The target was flavin reductase from Chloroflexota.

Target sequence: MKKVVNPEELKEAMRAWITGVAIVTGYHNGIVHGMTANSFNSISLSPPTVLVALRHHTRTQQLVKEGGVFGVTILNTEQIELGKLFAGQIDTGKPRFEGVETFTMETNAPLIRQGMAFFDCKVVNAFDVGGTTVFLGEVLAALNNGKGHDPLLYVNREWRRLA

Starting minibinder sequence: MKAKFIDSWTTKEGLRYLEFRLDDGSIAQVILNNKTGKLVAVLYKPAEAVNDLDFNPYYFPEVKDEEGKKEILKNIDPEKYGIKL

Predicted structure:
Amino acid sequence: MKKVVNPEELKEAMRAWITGVAIVTGYHNGIVHGMTANSFNSISLSPPTVLVALRHHTRTQQLVKEGGVFGVTILNTEQIELGKLFAGQIDTGKPRFEGVETFTMETNAPLIRQGMAFFDCKVVNAFDVGGTTVFLGEVLAALNNGKGHDPLLYVNREWRRLA
Amino acid sequence: MKAKFIDSWTTKEGLRYLEFRLDDGSIAQVILNNKTGKLVAVLYKPAEAVNDLDFNPYYFPEVKDEEGKKEILKNIDPEKYGIKL
């Protein structure tokens, strides 16, 4: 590639960008899995569309690709350890969903009960770039359960909360 | 260095993924032909990348040299996981 940014400069610049934290989940043929992501974004109200970007070679990306549905659960500050677990940063030796209460809305993609907000999606488009799949999801159902909760934030490689 | 099994799954394309955490916190994935057990690829994510959510969507490269593959694979019992080298 000719004229592009130095990768380390791109990483450094992105550390200034604050995001929420989500667990993205998939479902296919009775199998569920999920991963932590900060690559969630609002796209359109009409049609109701959101985006997630998921790395290749993850079980969740494969399930979303094959199953055509995904769930998004927005995390609150009480859920930092859950965020670390689903990011692969800690290992309990147990299945990821053990002890995690879930529910579903319109699809079979699991949503995590204690979360702040929920998006239940059908994949309507997807494309690959740089070892990643960007999924566009039509939102079939959404719910905000965040009264009295502070959102979990991520910035500068740190798990943060509102001041 | 010991490898701790994390997970396995298969794909429509006939691949079987075996995922391991190594003692230094890095992640290794061993990809097999699901029917034969034959090794297809070894993938490696350094520990420092595991702890970064930004650009978490992009993948770290395949280990292409045979010595690098052997170094990772010696932490993993091929008979236990059905790996055909």

All structures and binding changes described here were computed, and none was measured in the laboratory.

The first round put glutamate in place of binder Phe60, a loop residue with no stable target contact. Incorporating it was predicted to boost affinity, and it was kept. Glu60 formed a salt bridge with target Arg55 and a hydrogen bond to the Gly131 backbone, suggesting that an acid suited this basic neighborhood.

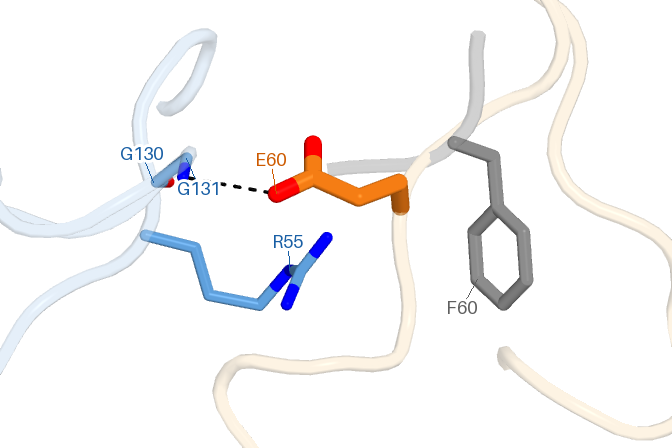
Glutamate in place of Phe60 near target Arg55, Gly130 and Gly131, with the old side chain gray, the new one orange and target residues blue. Only one of the repeated predictions is pictured each time, with dashes for its possible hydrogen bonds; the discussion ignores those that don't recur across predictions.

Next came leucine in place of binder Pro57, whose backbone hydrogen-bonded to target Arg55. The result was improved predicted binding, and the replacement was carried forward. Leu57 lay against target Ser39 and Ala53 and made a backbone hydrogen bond to Thr132. Removing proline, which restricts the backbone and lacks an amide hydrogen, may have let the loop settle.

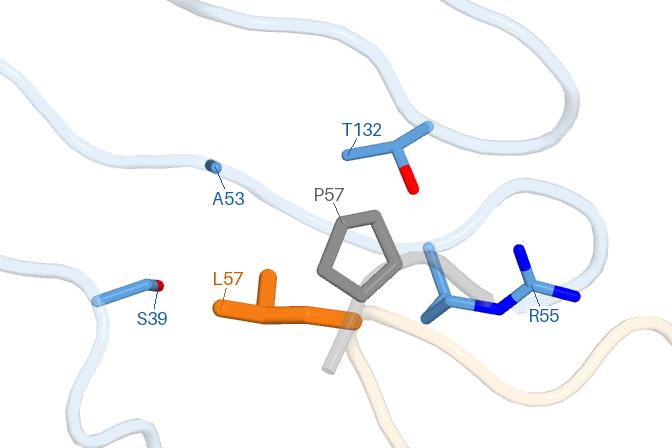
Leucine in place of Pro57, with target Ser39, Ala53, Arg55 and Thr132.

Round three combined leucine in place of binder Asp7, serine in place of Val50 and arginine in place of Glu60. Asp7 had paired with target Arg59, the Val50 backbone bonded to target Gln89, and Glu60 by now lacked a stable contact. Relative to the best design so far, the modelled interaction was much weaker. Ser50 hydrogen-bonded to target Arg157, but Leu7 and Arg60 only grazed the target. The lost salt bridge was a plausible cause, although no replacement was tested alone.

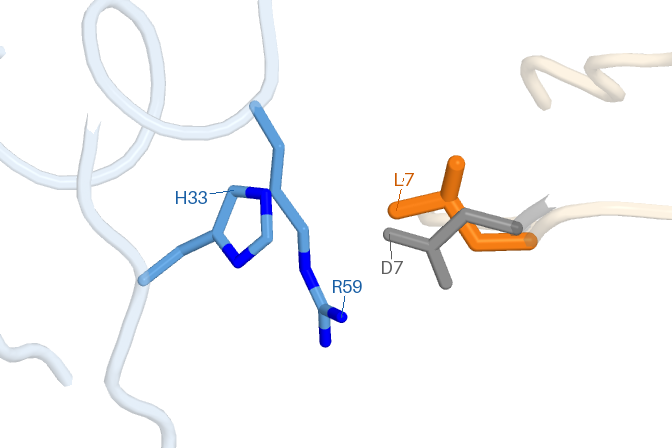
Leucine in place of Asp7, with target His33 and Arg59.

Round four put tryptophan in place of binder Asp54 and glutamate in place of both Tyr58 and Pro61. These had contacted target Asn38 and Tyr154, Met14, and (marginally) His57, respectively. The variant was a weaker predicted binder than the best design so far. Trp54 reached target Met14, Trp17 and Thr19, Glu58 paired with target Lys11, and Glu61 found no lasting partner. These contacts did not reveal which replacement was costly.

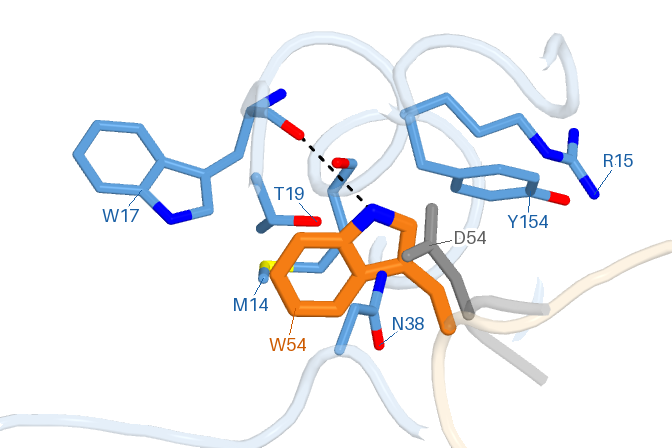
Tryptophan in place of Asp54, with target Met14, Trp17, Thr19, Asn38 and Tyr154.

Asparagine was then tried in place of binder Leu57, which touched target Ser39, Ala53 and Thr132. Predicted affinity was retained, and leucine stayed. Asn57 lost the packing but kept the backbone bond to Thr132, implying that the earlier gain owed more to the backbone than to leucine's side chain.

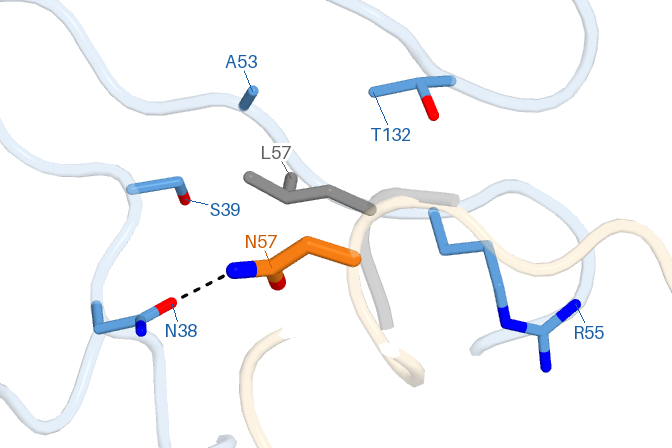
Asparagine in place of Leu57, with target Ser39, Ala53 and Thr132.

Round six placed lysine in place of binder Asp52, which paired with target Arg15 and rested against Arg157. Introducing it left computed affinity about the same, and it was not adopted. Lys52 still touched Arg157 but lost the salt bridge. The binder shifted, and new contacts, including binder Leu53 against target Gln89, may have compensated.

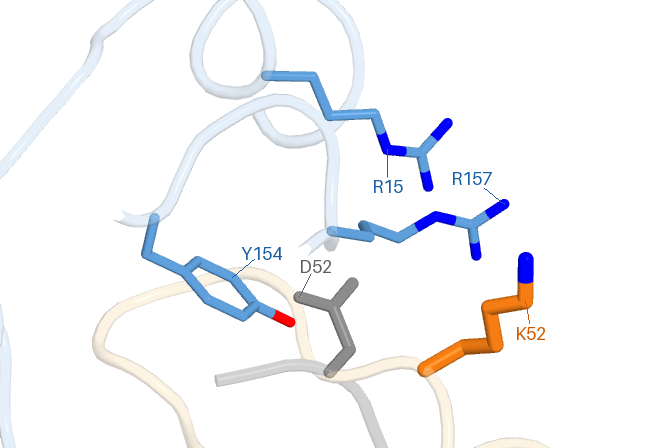
Lysine in place of Asp52, with target Arg15, Tyr154 and Arg157.

Round seven combined tyrosine in place of binder Lys45, isoleucine in place of Leu53 and aspartate in place of Tyr59. Lys45, on a strand, had no stable contact. Leu53 sat against target Thr36, Asn38, Tyr154 and Trp159, and the Tyr59 backbone bonded to target Arg55. Incorporating the three was predicted to boost affinity, and all were kept. Ile53 additionally reached target Val21, Asp59 preserved the backbone bond, and Tyr45 brushed target His56 and His57. Fuller packing and a more favorable charge near Arg55 were possible reasons, but could not be separated.

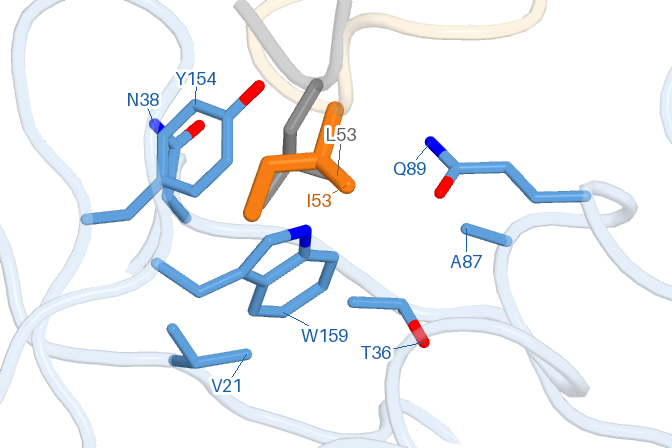
Isoleucine in place of Leu53, with target Val21, Thr36, Asn38, Tyr154 and Trp159.

Glutamine in place of binder Ile6 followed, at a strand position that skimmed target Asp91. Predicted binding was essentially unaffected, and isoleucine remained. Gln6 only grazed target Gly88, consistent with a peripheral position.

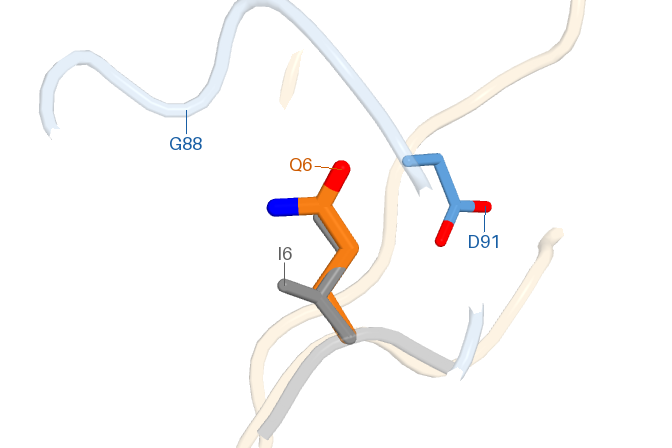
Glutamine in place of Ile6, with target Gly88 and Asp91.

Round nine tested alanine in place of binder Asn51, a helix residue whose backbone bonded to target Gln89. Relative to the best design so far, the modelled interaction was weaker. That bond survived, but binder Asp52 lost its salt bridge to target Arg15, and binder Phe55 lost its backbone bond to target Arg55. Asparagine may have helped position the adjoining loop.

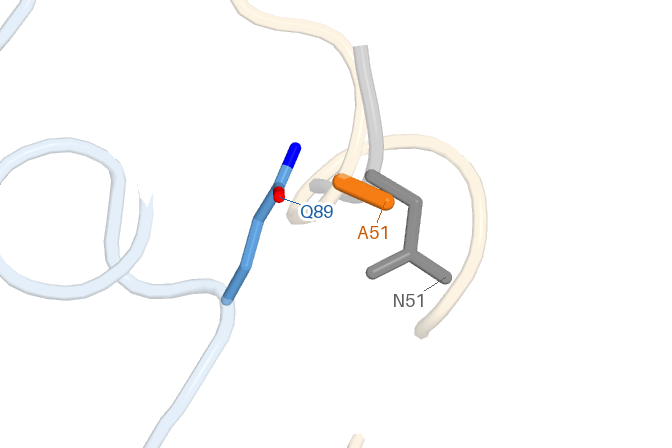
Alanine in place of Asn51, with target Gln89.

Round ten put tyrosine in place of both binder Asp7 and Asp59, and isoleucine in place of Tyr17. The aspartates had engaged target Arg59 and Arg55, respectively, while Tyr17 packed against and hydrogen-bonded to target His57 and Gln62. This variant was a far weaker predicted binder. It could not be placed reliably on the target, so its contacts were uncertain. Removing several polar anchors together probably contributed.

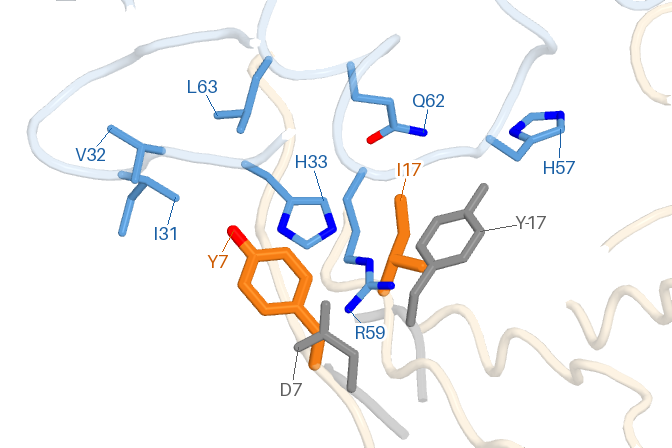
Tyrosine in place of Asp7 and isoleucine in place of Tyr17, with target His57, Arg59 and Gln62.

Next was aspartate in place of binder Asn51, the backbone partner of target Gln89. Predicted affinity held steady, and asparagine was retained. Asp51 kept the bond and added a salt bridge to target Arg157 without evident benefit. Its similar shape and polarity may have let it fill asparagine's role.

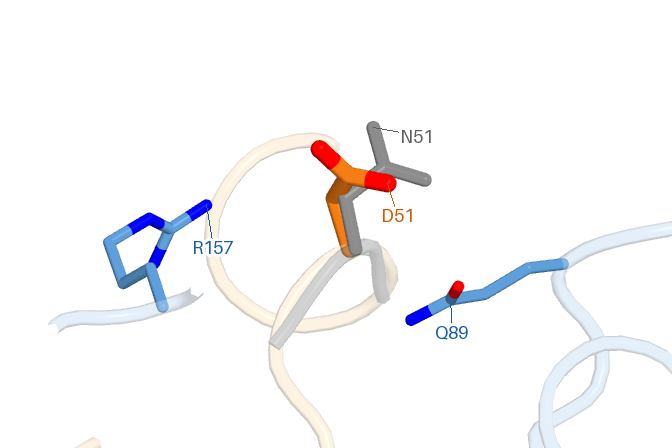
Aspartate in place of Asn51, with target Gln89 and Arg157.

Round twelve tried valine in place of binder Ile53, which nestled among target Val21, Thr36, Asn38, Tyr154 and Trp159. Introducing it lowered computed affinity. Val53 kept only its packing and backbone bond with Tyr154, suggesting that it was too short to fill this largely hydrophobic pocket.

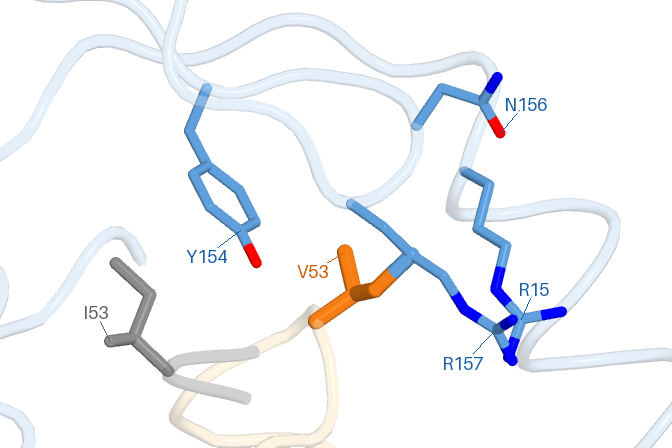
Valine in place of Ile53, with the old binder overlaid on the new pose, near target Arg15, Tyr154 and Arg157.

Tyrosine was then put in place of binder Asp54, which lay against target Asn38. Incorporating it was not expected to alter affinity appreciably, and aspartate stayed. Tyr54 kept that contact and hydrogen-bonded to the target Trp17 backbone, while binder Asn56 lost its bond to target Thr132. The gain and loss may have cancelled.

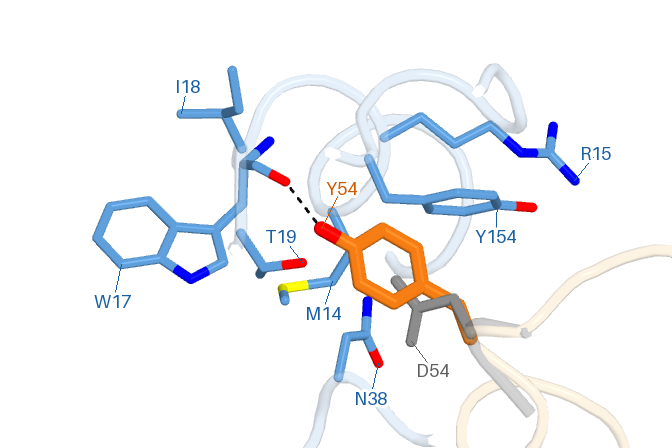
Tyrosine in place of Asp54, with target Trp17 and Asn38.

Round fourteen placed histidine in place of binder Tyr45, which brushed target His56 and His57. The outcome was improved predicted binding, and histidine was carried forward. His45 made only glancing contact with target His57, so the contacts did not explain the gain.

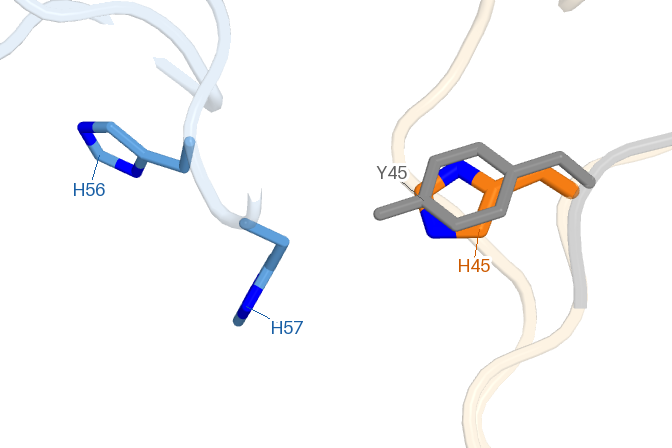
Histidine in place of Tyr45, with target His56 and His57.

Histidine was also tried in place of binder Trp9, a strand residue that rested on target Arg59 and hydrogen-bonded to Gln62. Relative to the best design so far, the modelled interaction was much weaker. His9 kept both contacts, although binder Asp52 and Phe55 lost packing against target Arg157 and Leu54, respectively. Tryptophan's broader ring may have held the arginine, and with it the whole binder, more firmly.

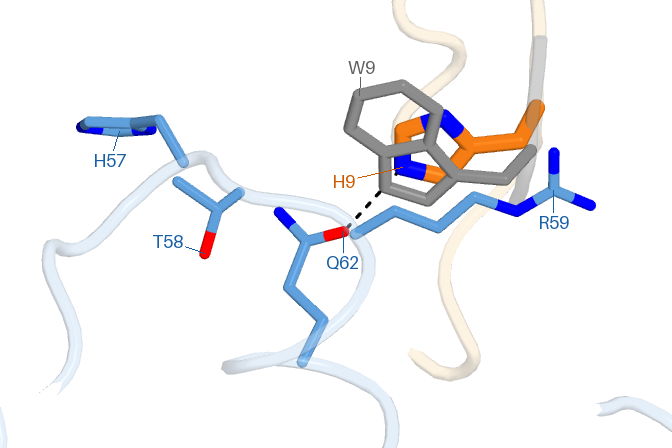
Histidine in place of Trp9, with target Arg59 and Gln62.

Round sixteen put isoleucine in place of binder Asn51, still bonded through its backbone to target Gln89. The variant was a weaker predicted binder. Ile51 kept the bond and added packing against Gln89, but binder Phe55 again lost its backbone bond to target Arg55. Together with the alanine and aspartate results, this suggested that the position needed a small polar side chain.

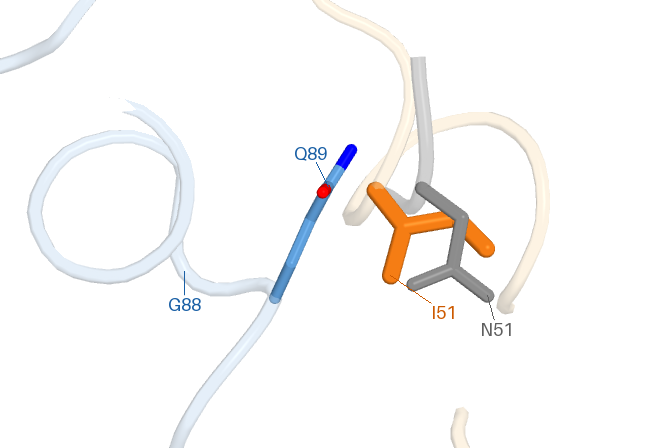
Isoleucine in place of Asn51, with target Gly88 and Gln89.

The best design overall came from round fourteen and carried His45, Ile53, Leu57, Asp59 and Glu60. It was predicted to bind far better than the starting design, with a confidently modelled interface. Some contacts had moved along the way: binder Leu57 now lay against target Lys11 and Met14, and binder Glu60 against target Gly131.

Final sequence: MKAKFIDSWTTKEGLRYLEFRLDDGSIAQVILNNKTGKLVAVLYHPAEAVNDIDFNLYDEPEVKDEEGKKEILKNIDPEKYGIKL

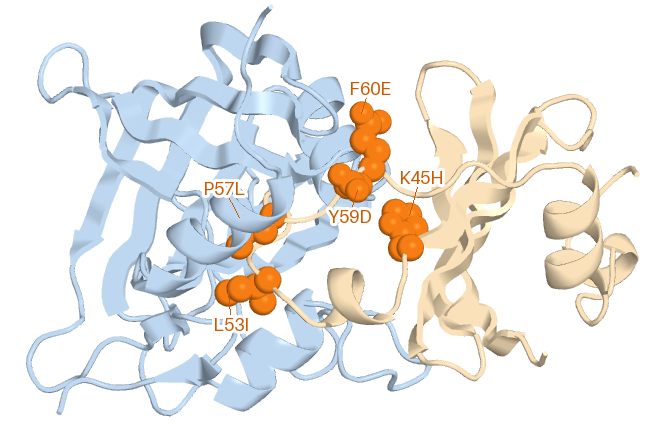
The final complex, with the target pale blue, the binder pale orange and side chains that differ from the start as orange spheres.

The predictions favored a binder anchored in two regions. On its strands, they favored a large aromatic at position 9 against target Arg59 and Gln62, supported by Asp7 and Tyr17, although those two were changed only in combinations. In its long loop, they favored a hydrophobic side chain at position 53 long enough to span target Val21, Tyr154 and Trp159, a non-proline residue at 57, and glutamate over phenylalanine at 60, with backbone hydrogen bonds to target Arg55. Nearby, position 51 preferred asparagine or aspartate, and position 45 preferred histidine to tyrosine. Positions 6, 52 and 54 tolerated the single replacements tried. The predictions argued against shrinking residues 9 or 53, making 51 nonpolar, or stripping several acidic groups from a binder facing this arginine-rich surface.